Variants of a nanobody against a glutaredoxin domain-containing protein from Bursaphelenchus

The surface covered by the nanobody is a small patch where strands, helices and a loop of the target meet. It mixes greasy side chains with an acidic, a basic and a histidine side chain, so a binder here needs both hydrophobic contact and well-placed polar groups. The target is a glutaredoxin domain-containing protein from the nematode genus Bursaphelenchus, and the sequence shown may be one domain of it. Structures and binding effects in this document are computed, not measured in an experiment.

Target sequence: MKILFFLAVYSFVGLGLCEDPLIVTTTPVDVEVREEIGKDLDKILTSHKAVLFSKTYCPFSKALKGILGSYKIDDLHIEEVNLRGDMKKVQDELQTHSHIHTVPQFYLNGEFVGNYDKVHKLERDGKLRQILEDAGVVPKH

Starting nanobody sequence: QVQLVESGGGLVQAGGSLRLSCAASGSTSSMHRMGWYRQAPGKQRELVAAIGKYDNIYYADSVKGRFTLSRDNAKNTVYLQMNSLKPEDTAVYYCNVRRRRNYWGQGTQVTVSS

Computed backbone of the complex, before any changes:
Amino acid sequence: MKILFFLAVYSFVGLGLCEDPLIVTTTPVDVEVREEIGKDLDKILTSHKAVLFSKTYCPFSKALKGILGSYKIDDLHIEEVNLRGDMKKVQDELQTHSHIHTVPQFYLNGEFVGNYDKVHKLERDGKLRQILEDAGVVPKH
Amino acid sequence: QVQLVESGGGLVQAGGSLRLSCAASGSTSSMHRMGWYRQAPGKQRELVAAIGKYDNIYYADSVKGRFTLSRDNAKNTVYLQMNSLKPEDTAVYYCNVRRRRNYWGQGTQVTVSS
């Protein structure tokens, strides 16, 4: 009897972006607060050319890592937000920048590229390599 | 730095349409996040729609399906097509461009009569 540990599997198939079960609805926030990325988030985004915000258990985060892993990206930083004590704060700050609360979120030179669906589409359409080259994180051919 | 020229606001009956445009000029060499915020009297300014450097587009839930944001990279201009307008869309609409800091337009009034 070894099927008991698949009870979380069916929740990721239908829902997509690895959201937590209880999503706090946002209240209107001060525009000036959203104009400044939180200092911790800004430090991460400016210290690395490529940043992936991820959760270790998220299937879409893992799939996005697989796509990016095929490119030998220079200076890729992976921030596992579920291993931080301030996960909700980080995701709230990400939402002010990308307008998405969930992971994965991929950034190049501080600019939001997309979630898994967007990056997967770029890869499928053969456009991701050029974007990475233009960002200076893979060698130009 | 960045200068923003907004146009297209006005008065319209409910169910009608308006198109806002915002042209960005100045010392900019690449497109960044651009978008529209709005502020009704007595309320906080809220994000309506935004487009990022990599063409990822966001809409507030209250405008999805009715508003369409587009960008002309050659002109550094964003457009907000507003269809099926409702009285609750009445607000001052502000163009925003984000680079290292936020740049704001002066705002354009949109008034939707019932």

Residues are numbered sequentially along each chain as shown, not by an antibody scheme. On the target, the patch includes Leu108, Glu111, Phe112, Val113 and Gly114 in strands, Lys118, Ile131 and Ala135 in helices, and His99 in a loop. In the starting model, CDR2 of the nanobody does most of the work. Its Tyr54 lies against target Leu108, Glu111, Val113 and Ile131, and its backbone hydrogen-bonds to target Lys118. Nearby, Lys53 touches Glu111, Asn56 touches Phe112 and Tyr58 rests on His99. From CDR1, His32 hydrogen-bonds to Glu111, and Arg33 to His99 and the backbone of His97. Framework residue Leu47 also touches His99. This design is the first reference.

Variant 1. The mutation is Asn102Leu, in CDR3 of the nanobody. It is predicted to be harmless, with no clear gain or loss, and the reference is unchanged. Neither Asn102 nor Leu102 holds a steady contact with the target, which probably explains why swapping a polar side chain for a greasy one matters so little. The modelled pose does shift: binder Arg33 gives up its hydrogen bond to target His99 and forms a salt bridge with target Glu111.

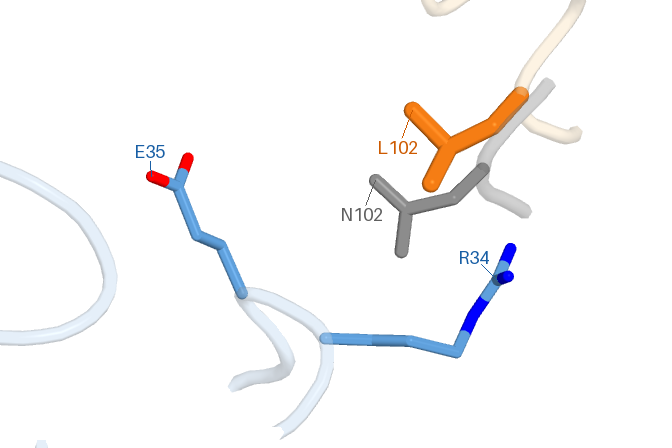
Close-up of Asn102Leu, with the old side chain in gray, the new one in orange and target residues Arg34 and Glu35 in blue. Throughout, dashed lines are the polar contacts of just the one model drawn; the text goes by what most predictions agree on, which may be fewer bonds.

Variant 2. Here the mutation is Ala50Lys, in CDR2. It is predicted to be helpful, and the variant becomes the new reference. Ala50 only grazes target His99, whereas Lys50 lies against it and hydrogen-bonds to it, plausibly because the longer, polar side chain can reach what alanine cannot. The pose shifts as well. Binder Arg33 trades its hydrogen bond with His99 for a salt bridge with Glu111, Asn56 gains hydrogen bonds to Lys118 and the backbone of Phe112, and Leu47 loses its contact with His99.

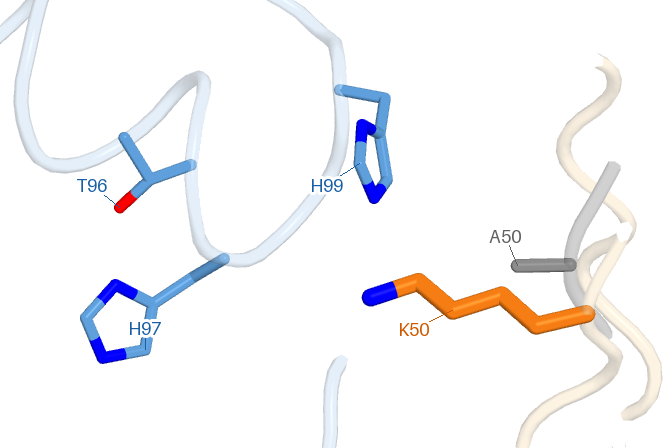
Close-up of Ala50Lys with target residues Thr96, His97 and His99.

Variant 3. Tyr58Met changes the CDR2 residue that rests on target His99. The mutation is predicted to destabilize the complex strongly, so the reference stays. The model does not settle on a reliable placement for this variant, and its new contacts cannot be read. Methionine is still hydrophobic but has no aromatic ring, and losing that ring beside His99 may be what hurts.

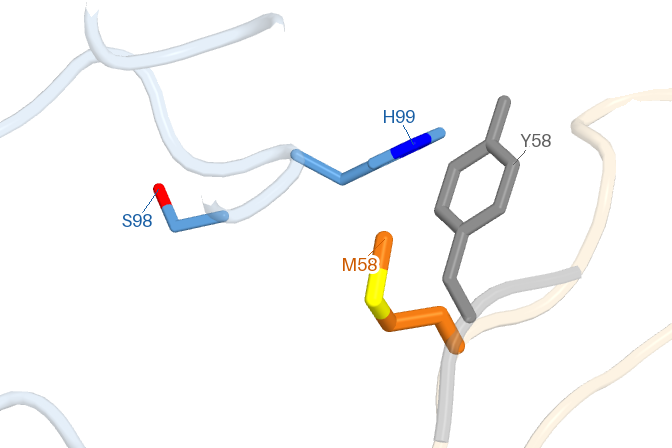
Close-up of Tyr58Met with target residues Ser98 and His99.

Variant 4. Asn102Ser returns to the CDR3 position of variant 1, this time with a small polar side chain. Again the mutation is predicted to be harmless, and the reference is kept. The pose moves somewhat, but neither Asn102 nor Ser102 makes a steady contact with the target. That absence of contact likely explains the indifference to size and polarity at this position.

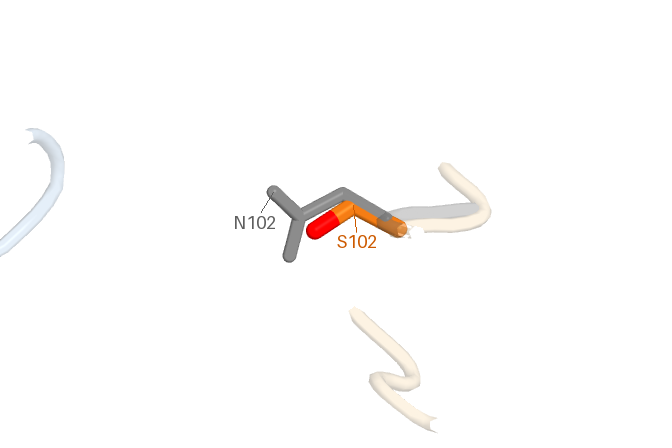
Close-up of Asn102Ser, with the old binder laid onto the new pose.

Variant 5. Tyr58Lys places a positive charge at the CDR2 position facing target His99. It is predicted to be harmful, and the reference does not change. Lys58 still touches His99, but binder Lys50 loses both its hydrogen bond and its contact there. Two positive side chains competing for one histidine may explain the loss. A new hydrogen bond from the backbone of binder Lys53 to target Glu111 does not make up for it.

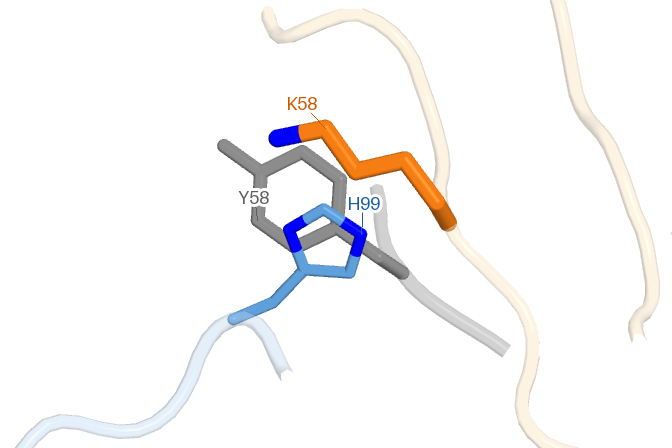
Close-up of Tyr58Lys with target residue His99.

Variant 6. Tyr58Arg tests the other long, positively charged side chain at the same position. This mutation, too, is predicted to destabilize the complex, and the reference is retained. The contacts change just as they do with lysine: Arg58 stays on target His99, binder Lys50 is displaced from it, and the backbone of Lys53 gains a hydrogen bond to Glu111. The match between the two variants fits the idea that positive charges crowd each other here.

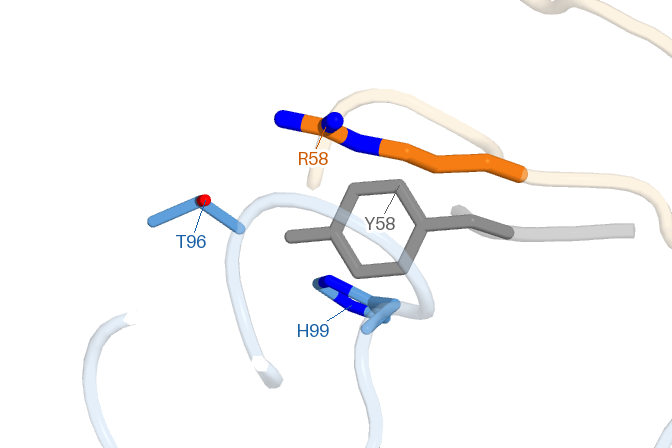
Close-up of Tyr58Arg with target residues Thr96 and His99.

Variant 7. Asp55Glu lengthens an acidic side chain in CDR2 while keeping its charge. The mutation is predicted to be harmless, neither better nor worse, and is not carried forward. Both Asp55 and Glu55 come only marginally close to target Lys118. With the charge preserved and so little contact at stake, a flat result is unsurprising.

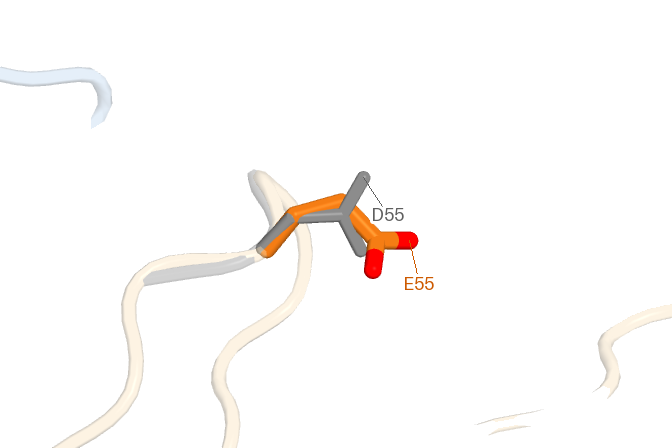
Close-up of Asp55Glu, with the old binder laid onto the new pose.

Variant 8. Tyr54His alters the residue at the centre of the CDR2 contact. It is predicted to be severely harmful, and the reference stands. Tyr54 covers target Leu108, Glu111, Val113 and Ile131, while its backbone hydrogen-bonds to Lys118. With His54 the predicted pose is unreliable, so the fate of each contact is unknown. A likely reason is that histidine is smaller and more polar, and so covers this partly greasy surface less well.

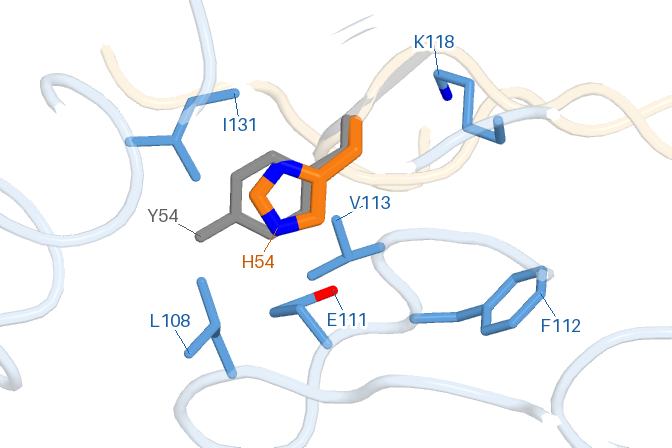
Close-up of Tyr54His laid onto the earlier design's pose, with target residues Leu108, Glu111, Phe112, Val113, Lys118 and Ile131.

Variant 9. Three CDR2 mutations come together: Tyr54Thr, Asp55Glu and Tyr58Thr. The combination is predicted to destabilize the complex strongly, leaving the reference in place. No dependable pose emerges. Asp55Glu is harmless alone, so suspicion falls on the two tyrosines, each replaced by a small side chain without a ring. The variant cannot say how the damage divides between them.

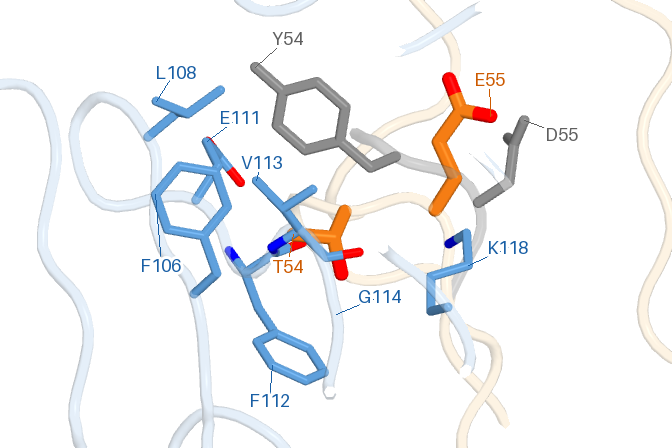
Close-up of Tyr54Thr and Asp55Glu laid onto the earlier design's pose, with target residues Phe106, Leu108, Glu111, Phe112, Val113, Gly114 and Lys118.

Variant 10. Tyr58Leu puts a greasy, uncharged side chain opposite target His99. The mutation is predicted to be harmful, though less so than methionine, and the reference is kept. Leu58 still touches His99, and no other contact is reported to change. Since leucine brings no charge, crowding with Lys50 cannot account for every loss at this position; the missing aromatic ring is common to them all.

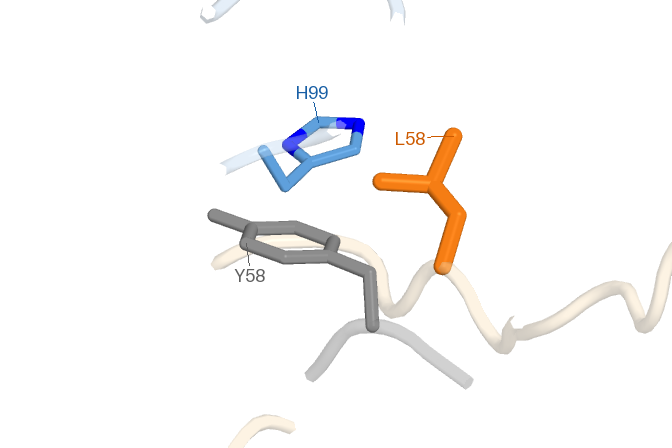
Close-up of Tyr58Leu with target residue His99.

Variant 11. Tyr54Phe, Asp55Trp and Asn56Thr are introduced together in CDR2. The set is predicted to be severely harmful, and the reference remains. Before the change, Asn56 touches target Phe112 and hydrogen-bonds to Lys118 and the backbones of Phe112 and Val113; afterwards the model gives no trustworthy pose. Phe54 keeps the aromatic ring, so the trouble may lie in losing the tyrosine hydroxyl, in bulky Trp55 or in the shorter Thr56. The variant does not separate them.

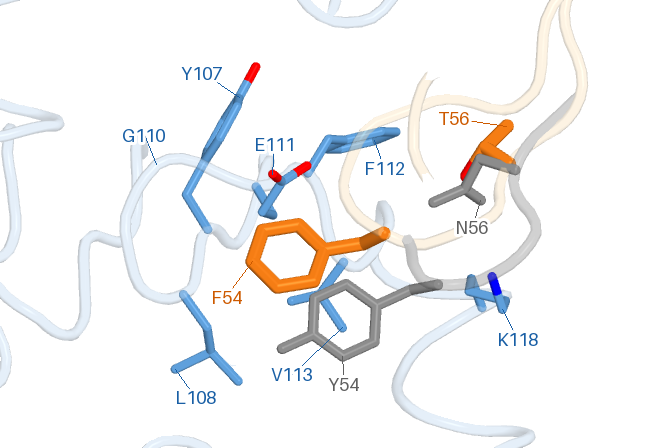
Close-up of Tyr54Phe and Asn56Thr laid onto the earlier design's pose, with target residues Tyr107, Leu108, Gly110, Glu111, Phe112, Val113 and Lys118.

Variant 12. This variant joins Arg33Glu in CDR1 to Arg99Lys and Asn102Ser in CDR3. Together they are predicted to stabilize the complex, and all three are carried into the new reference. Arg33 had a salt bridge with target Glu111; Glu33 has no steady contact. Instead, binder Arg98 forms a salt bridge with Glu111, and His32 touches and hydrogen-bonds to it. Positive charge opposite Glu111 is thus kept, but supplied from CDR3. Asn102Ser is neutral alone, while the shares of the other two mutations remain unresolved.

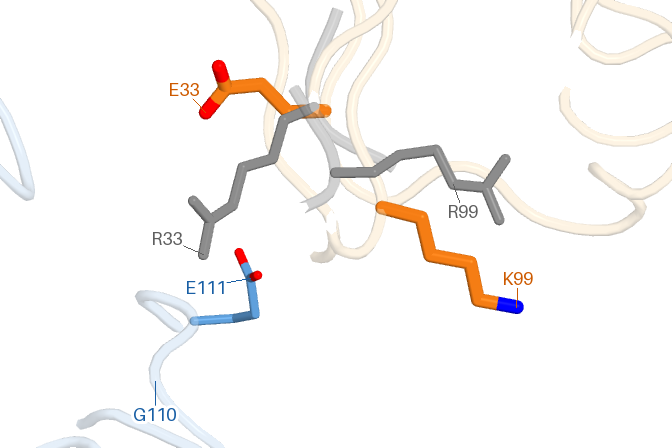
Close-up of Arg33Glu and Arg99Lys with target residues Gly110 and Glu111.

Variant 13. Arg100Tyr replaces a charged CDR3 side chain with an aromatic one. It is predicted to be helpful, and the variant becomes the reference. Neither Arg100 nor Tyr100 makes a steady contact with the target, so the contacts do not explain the gain.

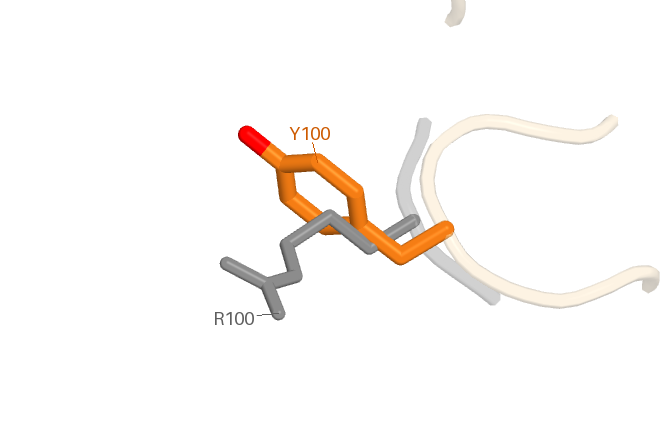
Close-up of Arg100Tyr.

Variant 14. Lys50Ala restores alanine at this CDR2 position, now within the updated reference. The mutation is predicted to be strongly harmful, and the reference keeps Lys50. Ala50 is too short to hold target His99 as lysine does. In the shifted pose, binder Glu33 and Leu47 move onto His99, with Glu33 hydrogen-bonding to it, but Asn56 loses its contact with Phe112 and its hydrogen bonds to the backbones of Phe112 and Val113.

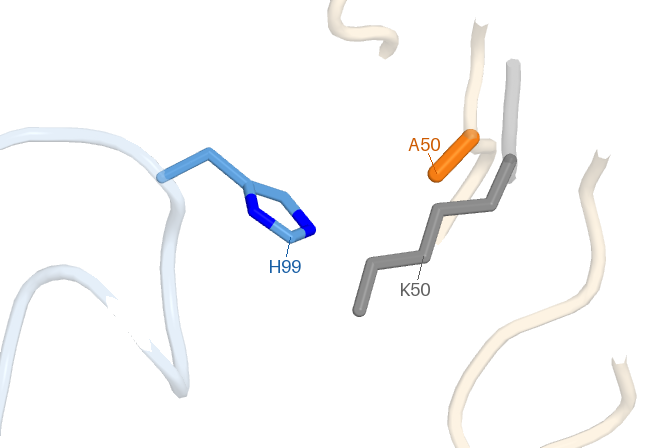
Close-up of Lys50Ala with target residue His99.

Variant 15. Lys53Arg, Tyr54Ala and Asn56Ile are made together in CDR2. The combination is predicted to destabilize the complex severely, and the reference is unchanged. The model offers no reliable pose. Arginine preserves the charge of Lys53, which touches target Glu111, whereas Ala54 removes a large aromatic side chain and Ile56 a polar one. Those two losses are the likelier causes, though they are not tested separately here.

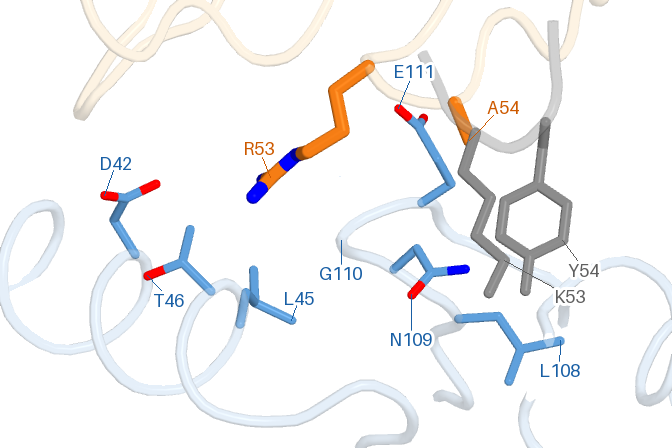
Close-up of Tyr54Ala and Lys53Arg with target residues Asp42, Leu45, Thr46, Leu108, Asn109, Gly110 and Glu111.

Variant 16. Asn56Gln keeps the amide group but lengthens the side chain. Even so, it is predicted to be strongly harmful, and the reference stays. Gln56 still touches target Phe112 and hydrogen-bonds to its backbone, and it now touches Lys118, but the hydrogen bonds to Lys118 and the Val113 backbone are gone. The extra length probably fits poorly. The pose also shifts, bringing binder Glu33 near the like-charged Glu111 and Leu47 onto His99.

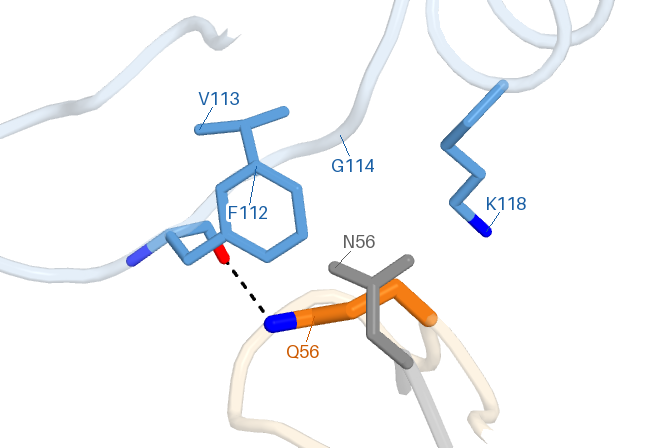
Close-up of Asn56Gln with target residues Phe112, Val113, Gly114 and Lys118.

Variant 17. Lys53Arg, Asp55Ser and Asn56Arg form another CDR2 combination. It is predicted to be severely harmful, and the reference is not replaced. Again there is no dependable pose. One plausible cause is Arg56, which would bring positive charge towards target Lys118 where asparagine had hydrogen-bonded, but the three mutations are not separated.

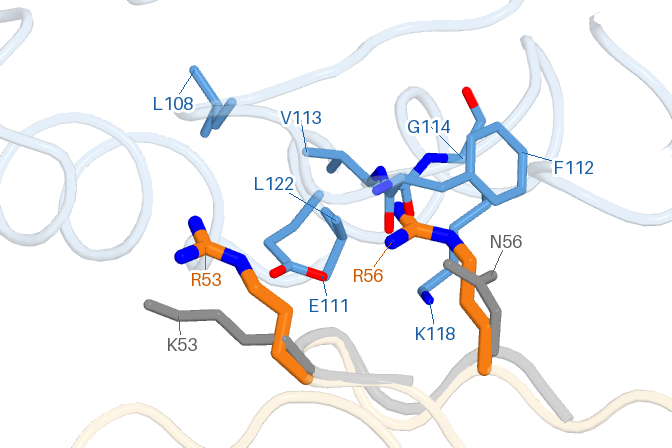
Close-up of Asn56Arg and Lys53Arg laid onto the earlier design's pose, with target residues Leu108, Glu111, Phe112, Val113, Gly114, Lys118 and Leu122.

The best design overall is variant 13. It carries Arg33Glu, Ala50Lys, Arg99Lys, Arg100Tyr and Asn102Ser, and is predicted to be far better than the starting nanobody, with moderate confidence in its modelled interface.

Best nanobody sequence: QVQLVESGGGLVQAGGSLRLSCAASGSTSSMHEMGWYRQAPGKQRELVAKIGKYDNIYYADSVKGRFTLSRDNAKNTVYLQMNSLKPEDTAVYYCNVRKYRSYWGQGTQVTVSS

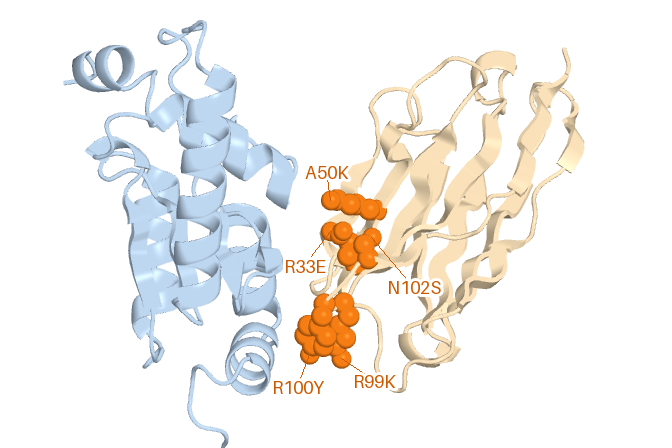
The whole final complex, with the target in pale blue, the binder in pale orange and the side chains that differ from the start as orange spheres.

What this target wants from a binder, as far as the predictions go, is a CDR2 that stays largely intact. They favor tyrosine at position 54, against Leu108, Glu111, Val113 and Ile131; histidine there is strongly harmful, and every combination that replaces this tyrosine fails too. At position 58 they favor tyrosine over methionine, leucine, lysine or arginine beside His99. At position 50, a long polar side chain such as lysine reaches His99, and alanine does not. Position 56 favors asparagine: glutamine is too long, and threonine, isoleucine and arginine appear only in failed combinations. Glu111 calls for positive or hydrogen-bonding partners, which Arg98, His32 and Lys53 supply in the best model. Positions 55 and 102 tolerate the single changes tried, and tyrosine at 100 helps for reasons the contacts do not show. The predictions advise against adding positive charge beside Lys50, and against changing several central CDR2 residues at once.